# Fitting a helical minibinder to an ABM domain strand

A strand at the surface of a protein poses two chemical problems at once. Its exposed backbone groups need hydrogen-bond partners if they are taken out of water, while the nonpolar side chains around them call for a closely fitting cover. The target here, an ABM domain-containing protein from Sordariales, presents such a site to a helical minibinder of 74 residues.

Target sequence: MPLNFIAMLYPKPDRVARVEEIARQVCESVHEKEPGVLKYQWFRAGGTDKPLIVVWETYLDQAAVDAHTSSPVMAWLVENDKKEENMAAPITVMPLEQFAGWENRS

Starting binder sequence: RLREIIERLEEAAEEIEDEADREFIRQQASILRAALRMGQEYAIKTDVESLIYIAEKFGLDELREELEEYRRSR

In silico complex, binder last:
């Protein structure tokens, strides 16, 4: 059964462009190297005063989650966050339990 | 154990003057409670860091230490 999450990132207002640059690189790495990540969609969700980035993540199973969280690109992100201090607050990860919906219109 | 720490953090939040801060703390606590109910380690580990940040920001030193000990025990 697929596992769904929402991640919420809180960039500092003057670091949004840098976070989006990093996000594109991470998104590319995940697509190339992590076939168990079924959905990895990054959205702008906040205003300019209080930026918010939302990521919709869908994983094939728990093994895919574990592979992602232990991946080299995630390890790099942890270290880069310490170095560049792009975030105003730690990220939030919200697990989701689907109760309705559809994926394909047909 | 973590649920008890979350409860104490929620109680401490009611003493914080700023409404936006109180609401943020309530939201983070609610999210971590859901992560615990669903048994999602990825979310639990990530969201504990948010509570440690909150405890540090608002001078809740005992709660911060307990959360840090929880993190070490995992």
């Amino acid at each position: 059964m697929p596992l769904n999450f929402i991640a919420m990132l809180y960039p500092k207002p003057d670091r949004v462009a840098r976070v989006e640059e990093i996000a594109r690189q991470v998104c590319e790495s995940v697509h190339e190297k992590e076939p168990g990540v079924l959905k990895y969609q990054w959205f702008r969700a906040g205003g300019t005063d209080k930026p918010l980035i939302v990521v919709w993540e869908t994983y094939l199973d728990q093994a895919a989650v574990d592979a992602h969280t232990s991946s080299p690109v995630m390890a790099w992100l942890v270290e880069n966050d310490k170095k560049e201090e792009n975030m105003a607050a730690p990220i939030t990860v919200m697990p989701l339990e689907q109760f309705a919906g559809w994926e394909n219109r047909s | 154990r973590l649920r008890e720490i979350i409860e104490r953090l929620e109680e401490a939040a009611e003493e914080i003057e700023d409404e936006a801060d109180r609401e943020f703390i309530r939201q983070q606590a609610s999210i971590l409670r859901a992560a615990l109910r669903m048994g999602q380690e990825y979310a639990i580990k990530t969201d504990v860091e948010s509570l440690i940040y909150i405890a540090e920001k608002f001078g809740l030193d005992e709660l911060r230490e307990e959360l840090e000990e929880y993190r070490r025990s995992r």

All structures and binding effects described here are computed, and it would take experiments to confirm them.

In the starting model, binder helices 2 and 3 lie along the target segment from A89 to E97, with further contacts to target F5, E57, Q62, V65 and T69. Each variant is made from the best design so far, called the working design, and is compared with it.

## The rim of the interface

Binder R37, on helix 2, only grazes target E97. Is R37Y positive, negative or null for predicted affinity?

Strongly negative, most likely. The variant has no reliable bound arrangement, so its contacts cannot be read, and arginine stays. Losing a positive charge near a glutamate may matter, but so faint a contact hardly explains the size of the effect.

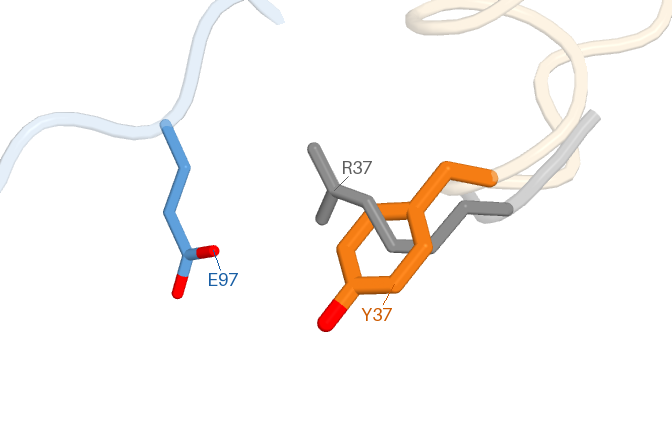
R37Y is shown near target E97, with the old side chain gray, the new one orange and the target residue blue. Dashes in these pictures mark polar contacts in a single prediction; the text follows the consensus of the predictions, so the two can differ.

Binder I54, on helix 3, makes no lasting contact with the target. Would I54V be considered an affinity-maturing mutation?

No, it is predicted to erode affinity and is left behind. Valine makes no lasting contact either, and the hydrogen bond from binder Q40 to target Q62 disappears. The effect is probably indirect, perhaps through looser packing between the binder's helices.

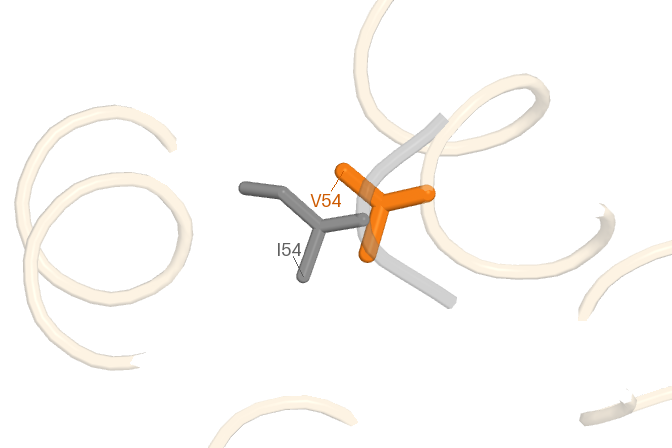
I54V is shown with no target residue close enough to be drawn.

On helix 3, binder S50 hydrogen-bonds to the backbone of target I91, and binder Y53 rests against target A89 and P90. Suppose S50N and Y53K were both present: would this be a poorer binder?

Yes, a far poorer one by prediction, and the starting design stands. The model cannot place the variant with confidence. Asparagine may fit the backbone less well, or lysine may be ill suited to a nonpolar patch, but the two effects cannot be separated.

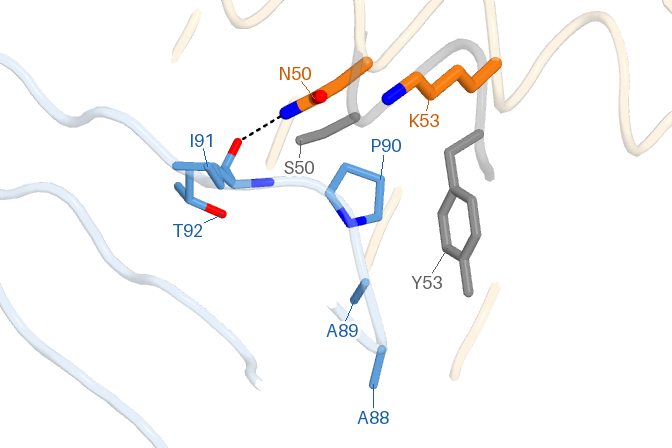
S50N and Y53K are shown with target A88, A89, P90, I91 and T92.

## Helix 3 and the loop leading into it

Binder E41 has no regular target partner, while binder D47 lies against target V93 and hydrogen-bonds to its backbone. How do E41S and D47Q together rate for predicted affinity: positive, negative or null?

Positive, most likely, and both enter the working design. Binder S41 brushes target Q62, and binder Q47 keeps the backbone bond while leaning on target T92. The bond from binder S50 to target I91 is absent in this model.

Glutamine can both donate and accept hydrogen bonds without burying a charge, which plausibly suits a strand backbone. Both mutations remove a negative charge, however, and neither can take the credit alone.

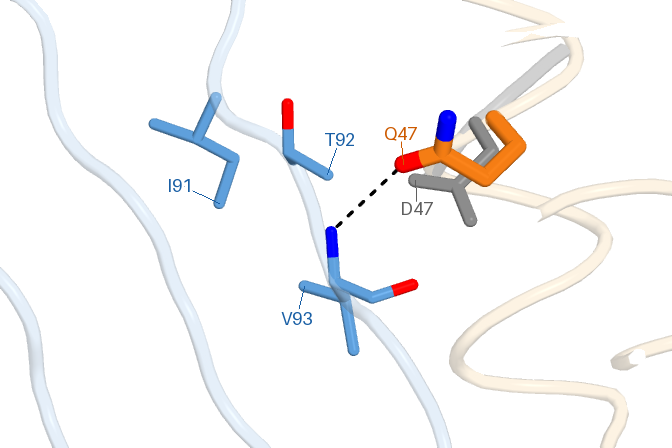
D47Q is shown with target I91, T92 and V93.

The methyl group of binder A43 sits against target V93 and P95. Would A43Y count as affinity maturation?

No, computed affinity falls sharply, so alanine is kept. No dependable complex emerges. Helix 3 probably passes so close to the strand here that a tyrosine ring would force the proteins apart.

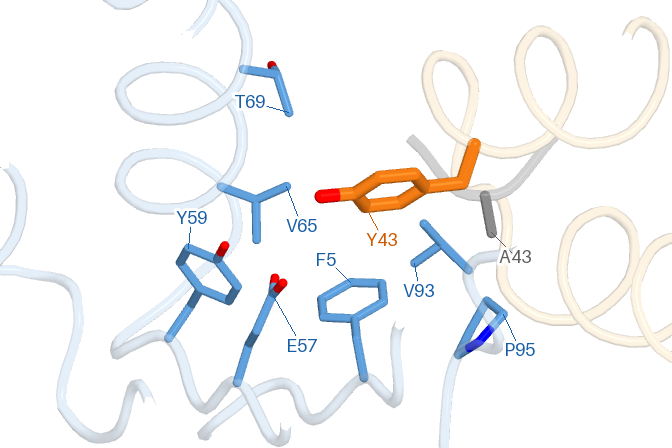
A43Y is shown with target F5, E57, Y59, V65, T69, V93 and P95.

Binder Y53 covers A89 and P90 in the target's loop. With Y53L present, would the design bind more poorly?

No, it is expected to bind better, and Y53L is carried forward. Leucine retains the contact with target P90, while binder F24 on helix 2 now settles against target Y10, A89 and P90. A smaller nonpolar side chain may leave room for that phenylalanine to engage, so part of the benefit may arise on a different helix from the mutation.

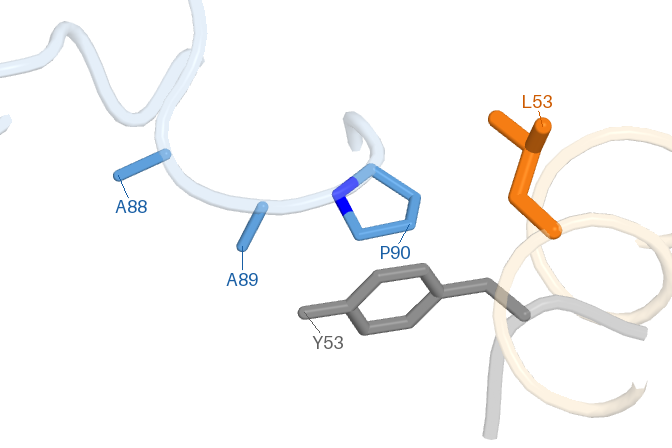
Y53L is shown with target A88, A89 and P90.

In the current working design, binder S50 again hydrogen-bonds to the backbone of target I91. Should S50M be rated positive, negative or null for affinity?

Negative, with a large predicted loss, and serine stays. Methionine touches target P90 but gives up the backbone bond. Binder F24 loses target A89 and P90, and binder Q28 loses a bond that it makes to the P90 backbone in the working design. A new salt bridge between binder R37 and target E97 does not compensate. The longer side chain seems to crowd its neighbours away from the loop.

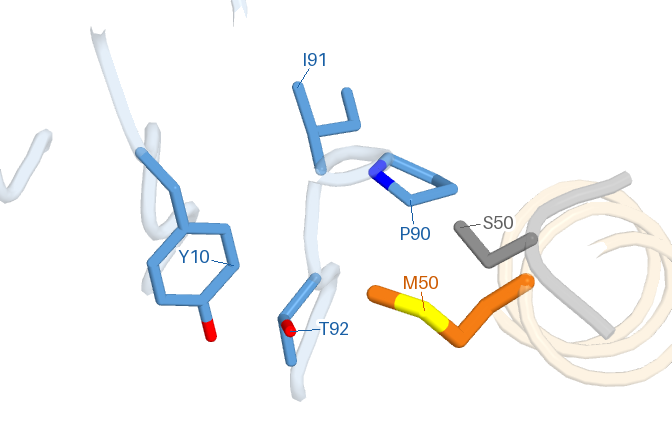
S50M is shown with target Y10, P90, I91 and T92.

Binder Q40, in the loop between helices 2 and 3, lies against target F5 and P95 and hydrogen-bonds to target Q62. Would Q40G mature affinity?

No, it greatly erodes modelled affinity and is dropped. Glycine holds none of those contacts. Farther away, binder S50 gains contact with target P90, but binder F24 loses it, and binder Q28 no longer bonds to the backbone of target P90 and I91. Removing the side chain and making the loop more flexible may together let helix 2 shift.

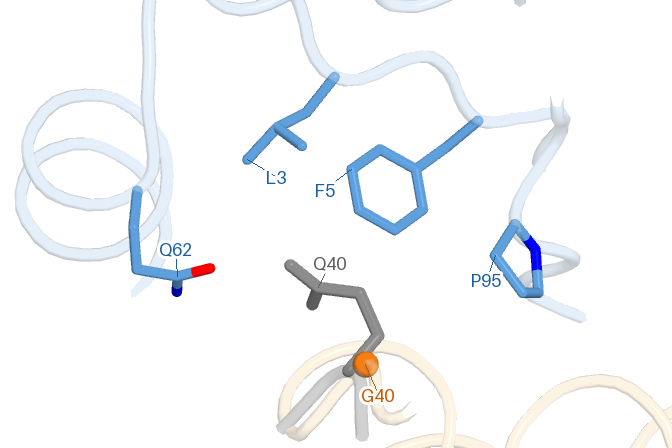
Q40G is shown with target L3, F5, Q62 and P95.

Binder T46 touches target I91 and V93, one helical turn from the bond between binder S50 and the I91 backbone. Suppose T46I and S50N were introduced together: would binding suffer?

Yes, severely in the prediction, so neither is adopted. The local contacts look sound: isoleucine meets the same partners, and asparagine keeps the backbone bond while adding contact with target P90. Yet binder F24 loses target A89 and P90, and binder Q28 loses its bond to the P90 backbone. The same losses accompany S50M, which suggests crowding at position 50, although T46I may contribute.

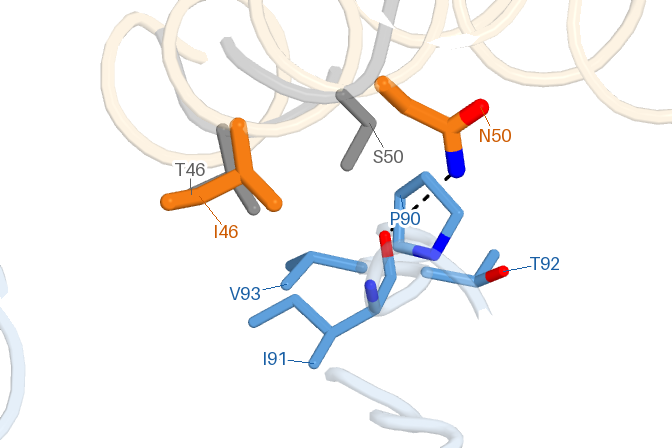
T46I and S50N are shown with target P90, I91, T92 and V93.

## The middle of the target strand

Binder I31, on helix 2, rests on target T92 and M94. Is the expected effect of I31V on affinity positive, negative or null?

Positive, most likely, and valine joins the working design. It touches the same target residues, so the contacts do not explain the gain. One possibility is that a branched side chain shorter by one carbon lets the helix sit more comfortably on the strand.

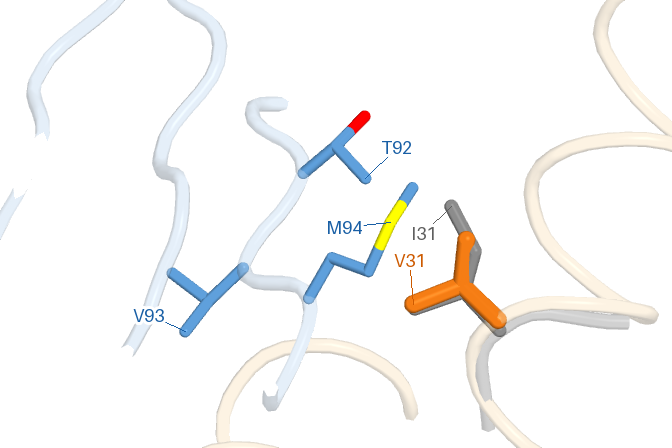
I31V is shown with target T92, V93 and M94.

Binder Q47 leans on target T92 and hydrogen-bonds to the backbone of target V93. Would Q47K be an affinity-maturing change?

No, predicted affinity drops steeply, and glutamine remains. The variant finds no convincing position on the target. Lysine's side chain can donate hydrogen bonds but cannot accept them, whereas both aspartate and glutamine can accept. The strand may need an acceptor here, or may tolerate a buried positive charge poorly.

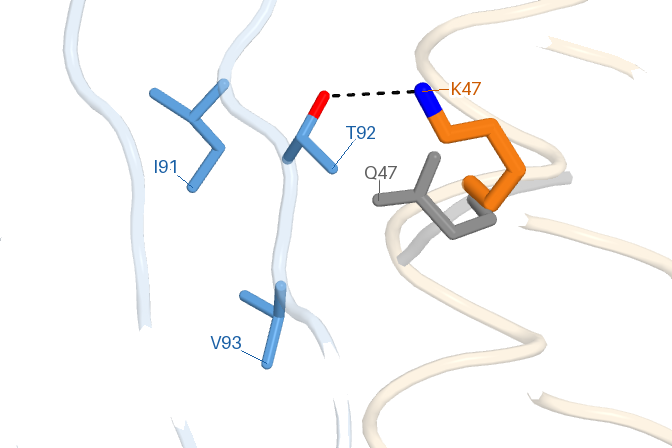
Q47K is shown with target I91, T92 and V93.

## The proline loop and the aromatic contacts

Binder I54 now lies just within reach of target P90. Suppose I54A were present: would this become a poorer binder?

Yes, a poorer one in the model, so isoleucine is retained. Alanine still grazes the proline, but binder Q28 loses its bond to that residue's backbone. As with I54V, shortening this side chain disturbs a contact elsewhere, which suggests that I54 helps support the binder's shape.

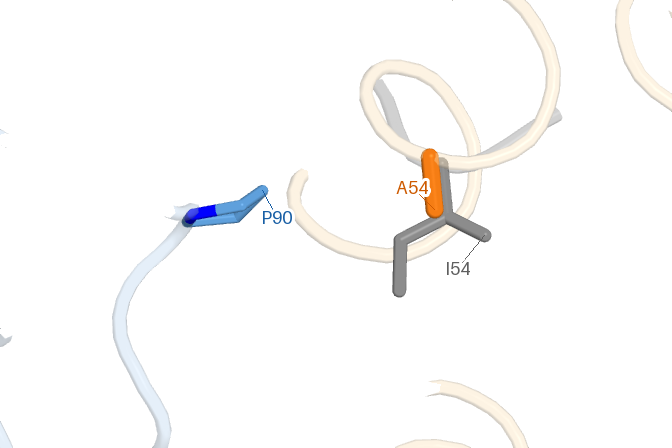
I54A is shown with target P90.

Binder L53 sits against target P90. How does L53M rate for affinity: positive, negative or null?

Null, most likely: predicted binding is about the same, and the working design keeps leucine. Methionine covers the same proline, so either of these medium-sized nonpolar side chains appears to serve.

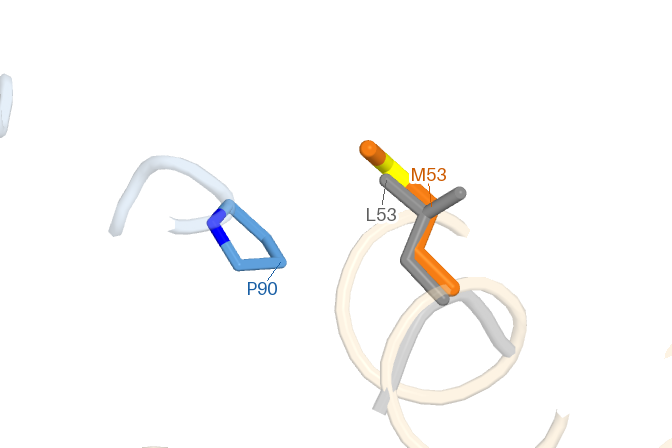
L53M is shown with target P90.

Binder Y42 nestles among target F5, V65, T69 and V93, and hydrogen-bonds to target E57. Would Y42F qualify as affinity maturation?

No, computed affinity stays roughly flat, and tyrosine stays with it. Phenylalanine preserves the ring contacts and loses the hydrogen bond. That bond may do little more than repay the cost of taking its polar groups out of water.

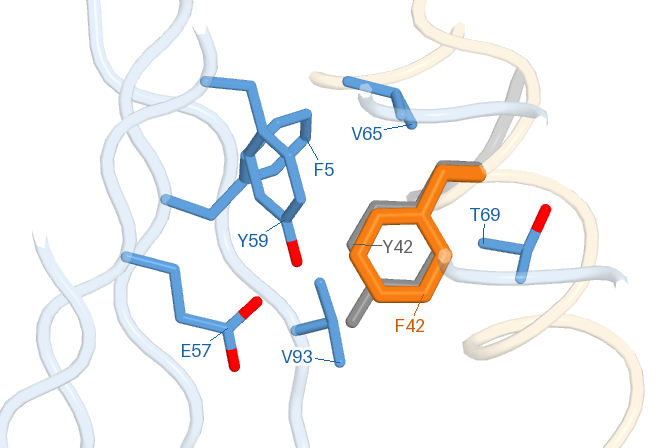
Y42F is shown with target F5, E57, Y59, V65, T69 and V93.

The ring of binder F24 spans target Y10, A89 and P90. If F24V were present, would the design hold the target less well?

Yes, far less well by prediction, and the mutation is discarded. Valine has no stable target contact, and binder Q28 loses its bond to the backbone of target I91. Binder I54 makes fuller contact with target P90 without making up the difference. Valine is probably too short to bridge the gap that the ring fills.

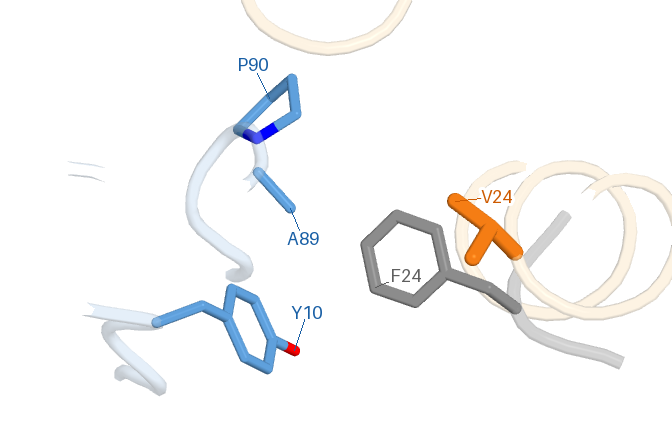
F24V is shown with target Y10, A89 and P90.

## Helix 2 and the surface around target P95

Binder Q27 hydrogen-bonds to target Y10, while binder A43 faces target V93 and P95. Are Q27R and A43M together positive, negative or null for predicted affinity?

Very negative, most likely, and neither is kept. The modelled complex is too uncertain to interpret. Given the result for A43Y, excess bulk at position 43 is a reasonable suspect, but arginine at position 27 could also do harm.

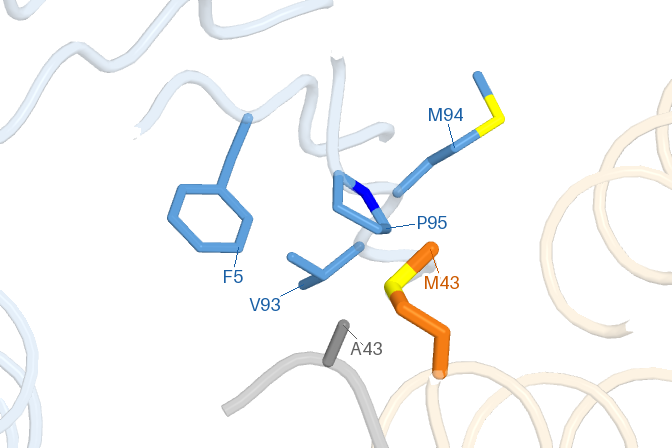
A43M is shown with target F5, V93, M94 and P95.

Binder A35 lies against the ring of target P95. Would A35T be considered affinity-maturing?

No, it is expected to erode affinity heavily, so alanine remains. No trustworthy binding mode is found. Threonine adds both a branch and a hydroxyl at what appears to be a tight nonpolar contact, and it also favors a helix less than alanine does.

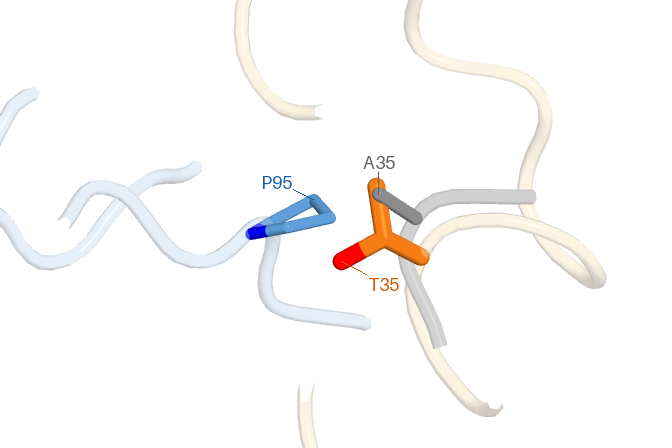
A35T is shown with target P95.

Binder M38 stretches across target P95, L96 and E97. Suppose M38Y were made: would it give a poorer binder?

Yes, a much poorer one in the computation, and methionine is retained. Tyrosine still touches target P95 and E97 and adds a hydrogen bond to the glutamate, but it loses target L96. A flexible chain may follow this surface better than a rigid ring, and a hydrogen bond at the rim must compete with water.

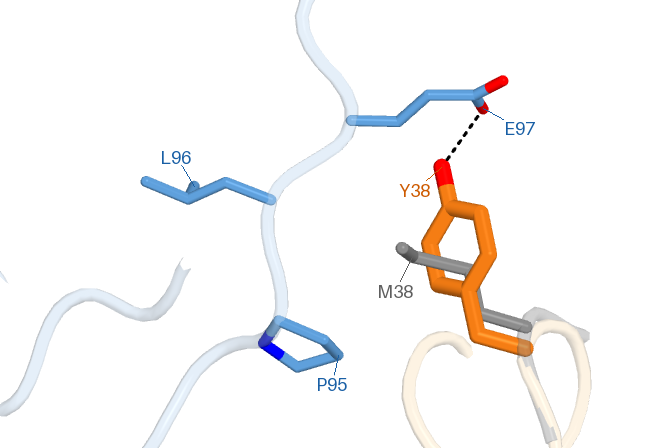
M38Y is shown with target P95, L96 and E97.

Binder V31 contacts target T92 and M94, and binder A35 contacts target P95. Do V31N and A35I together rate as positive, negative or null for affinity?

Negative, by a wide predicted margin, and the working design is unchanged. The variant cannot be placed reliably. Asparagine brings a polar amide to a position served by nonpolar side chains, and isoleucine adds bulk where even threonine fares badly. Either or both could be responsible.

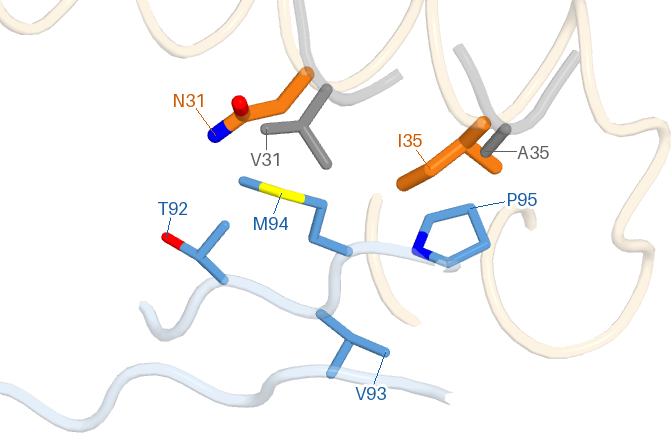
V31N and A35I are shown with target T92, V93, M94 and P95, with the variant laid onto the earlier design's pose.

## The whole interface

The best design overall carries I31V, E41S, D47Q and Y53L. It is predicted to bind far better than the starting design, and its interface is modelled with confidence.

Final binder sequence: RLREIIERLEEAAEEIEDEADREFIRQQASVLRAALRMGQSYAIKTQVESLILIAEKFGLDELREELEEYRRSR

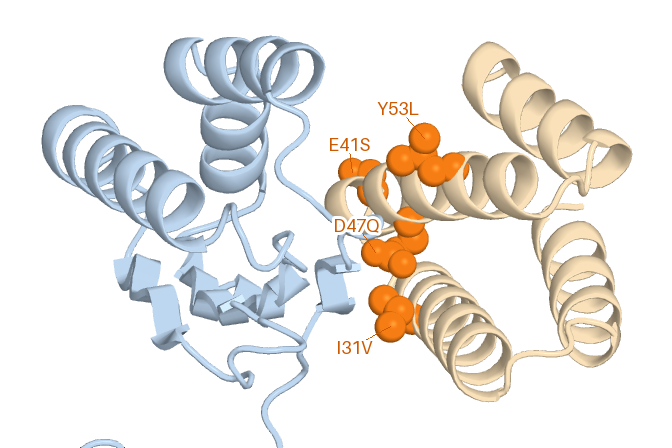
The final complex is shown with the target pale blue, the binder pale orange and the side chains that differ from the start as orange spheres.

What does this target want from a binder?

Along the target backbone from P90 to V93, the predictions favor neutral hydrogen-bonding side chains: binder Q28, Q47 and a small S50. Around these they favor closely fitted nonpolar groups. Binder F24 reaches target Y10, A89 and P90, leucine or methionine at binder position 53 covers that proline, and valine at binder position 31 suits target T92 and M94. Tyrosine and phenylalanine serve about equally at binder position 42. Target P95 is best enclosed by the small binder residues A35 and A43, together with the flexible M38 and the loop residue Q40.

The predictions argue against enlarging binder positions 35, 43 and 50, placing lysine at 47, putting tyrosine at 37 or 38, and shortening F24, Q40 or I54. Overall, they favor keeping both helices seated closely on the strand over gaining an extra polar contact at the expense of that fit.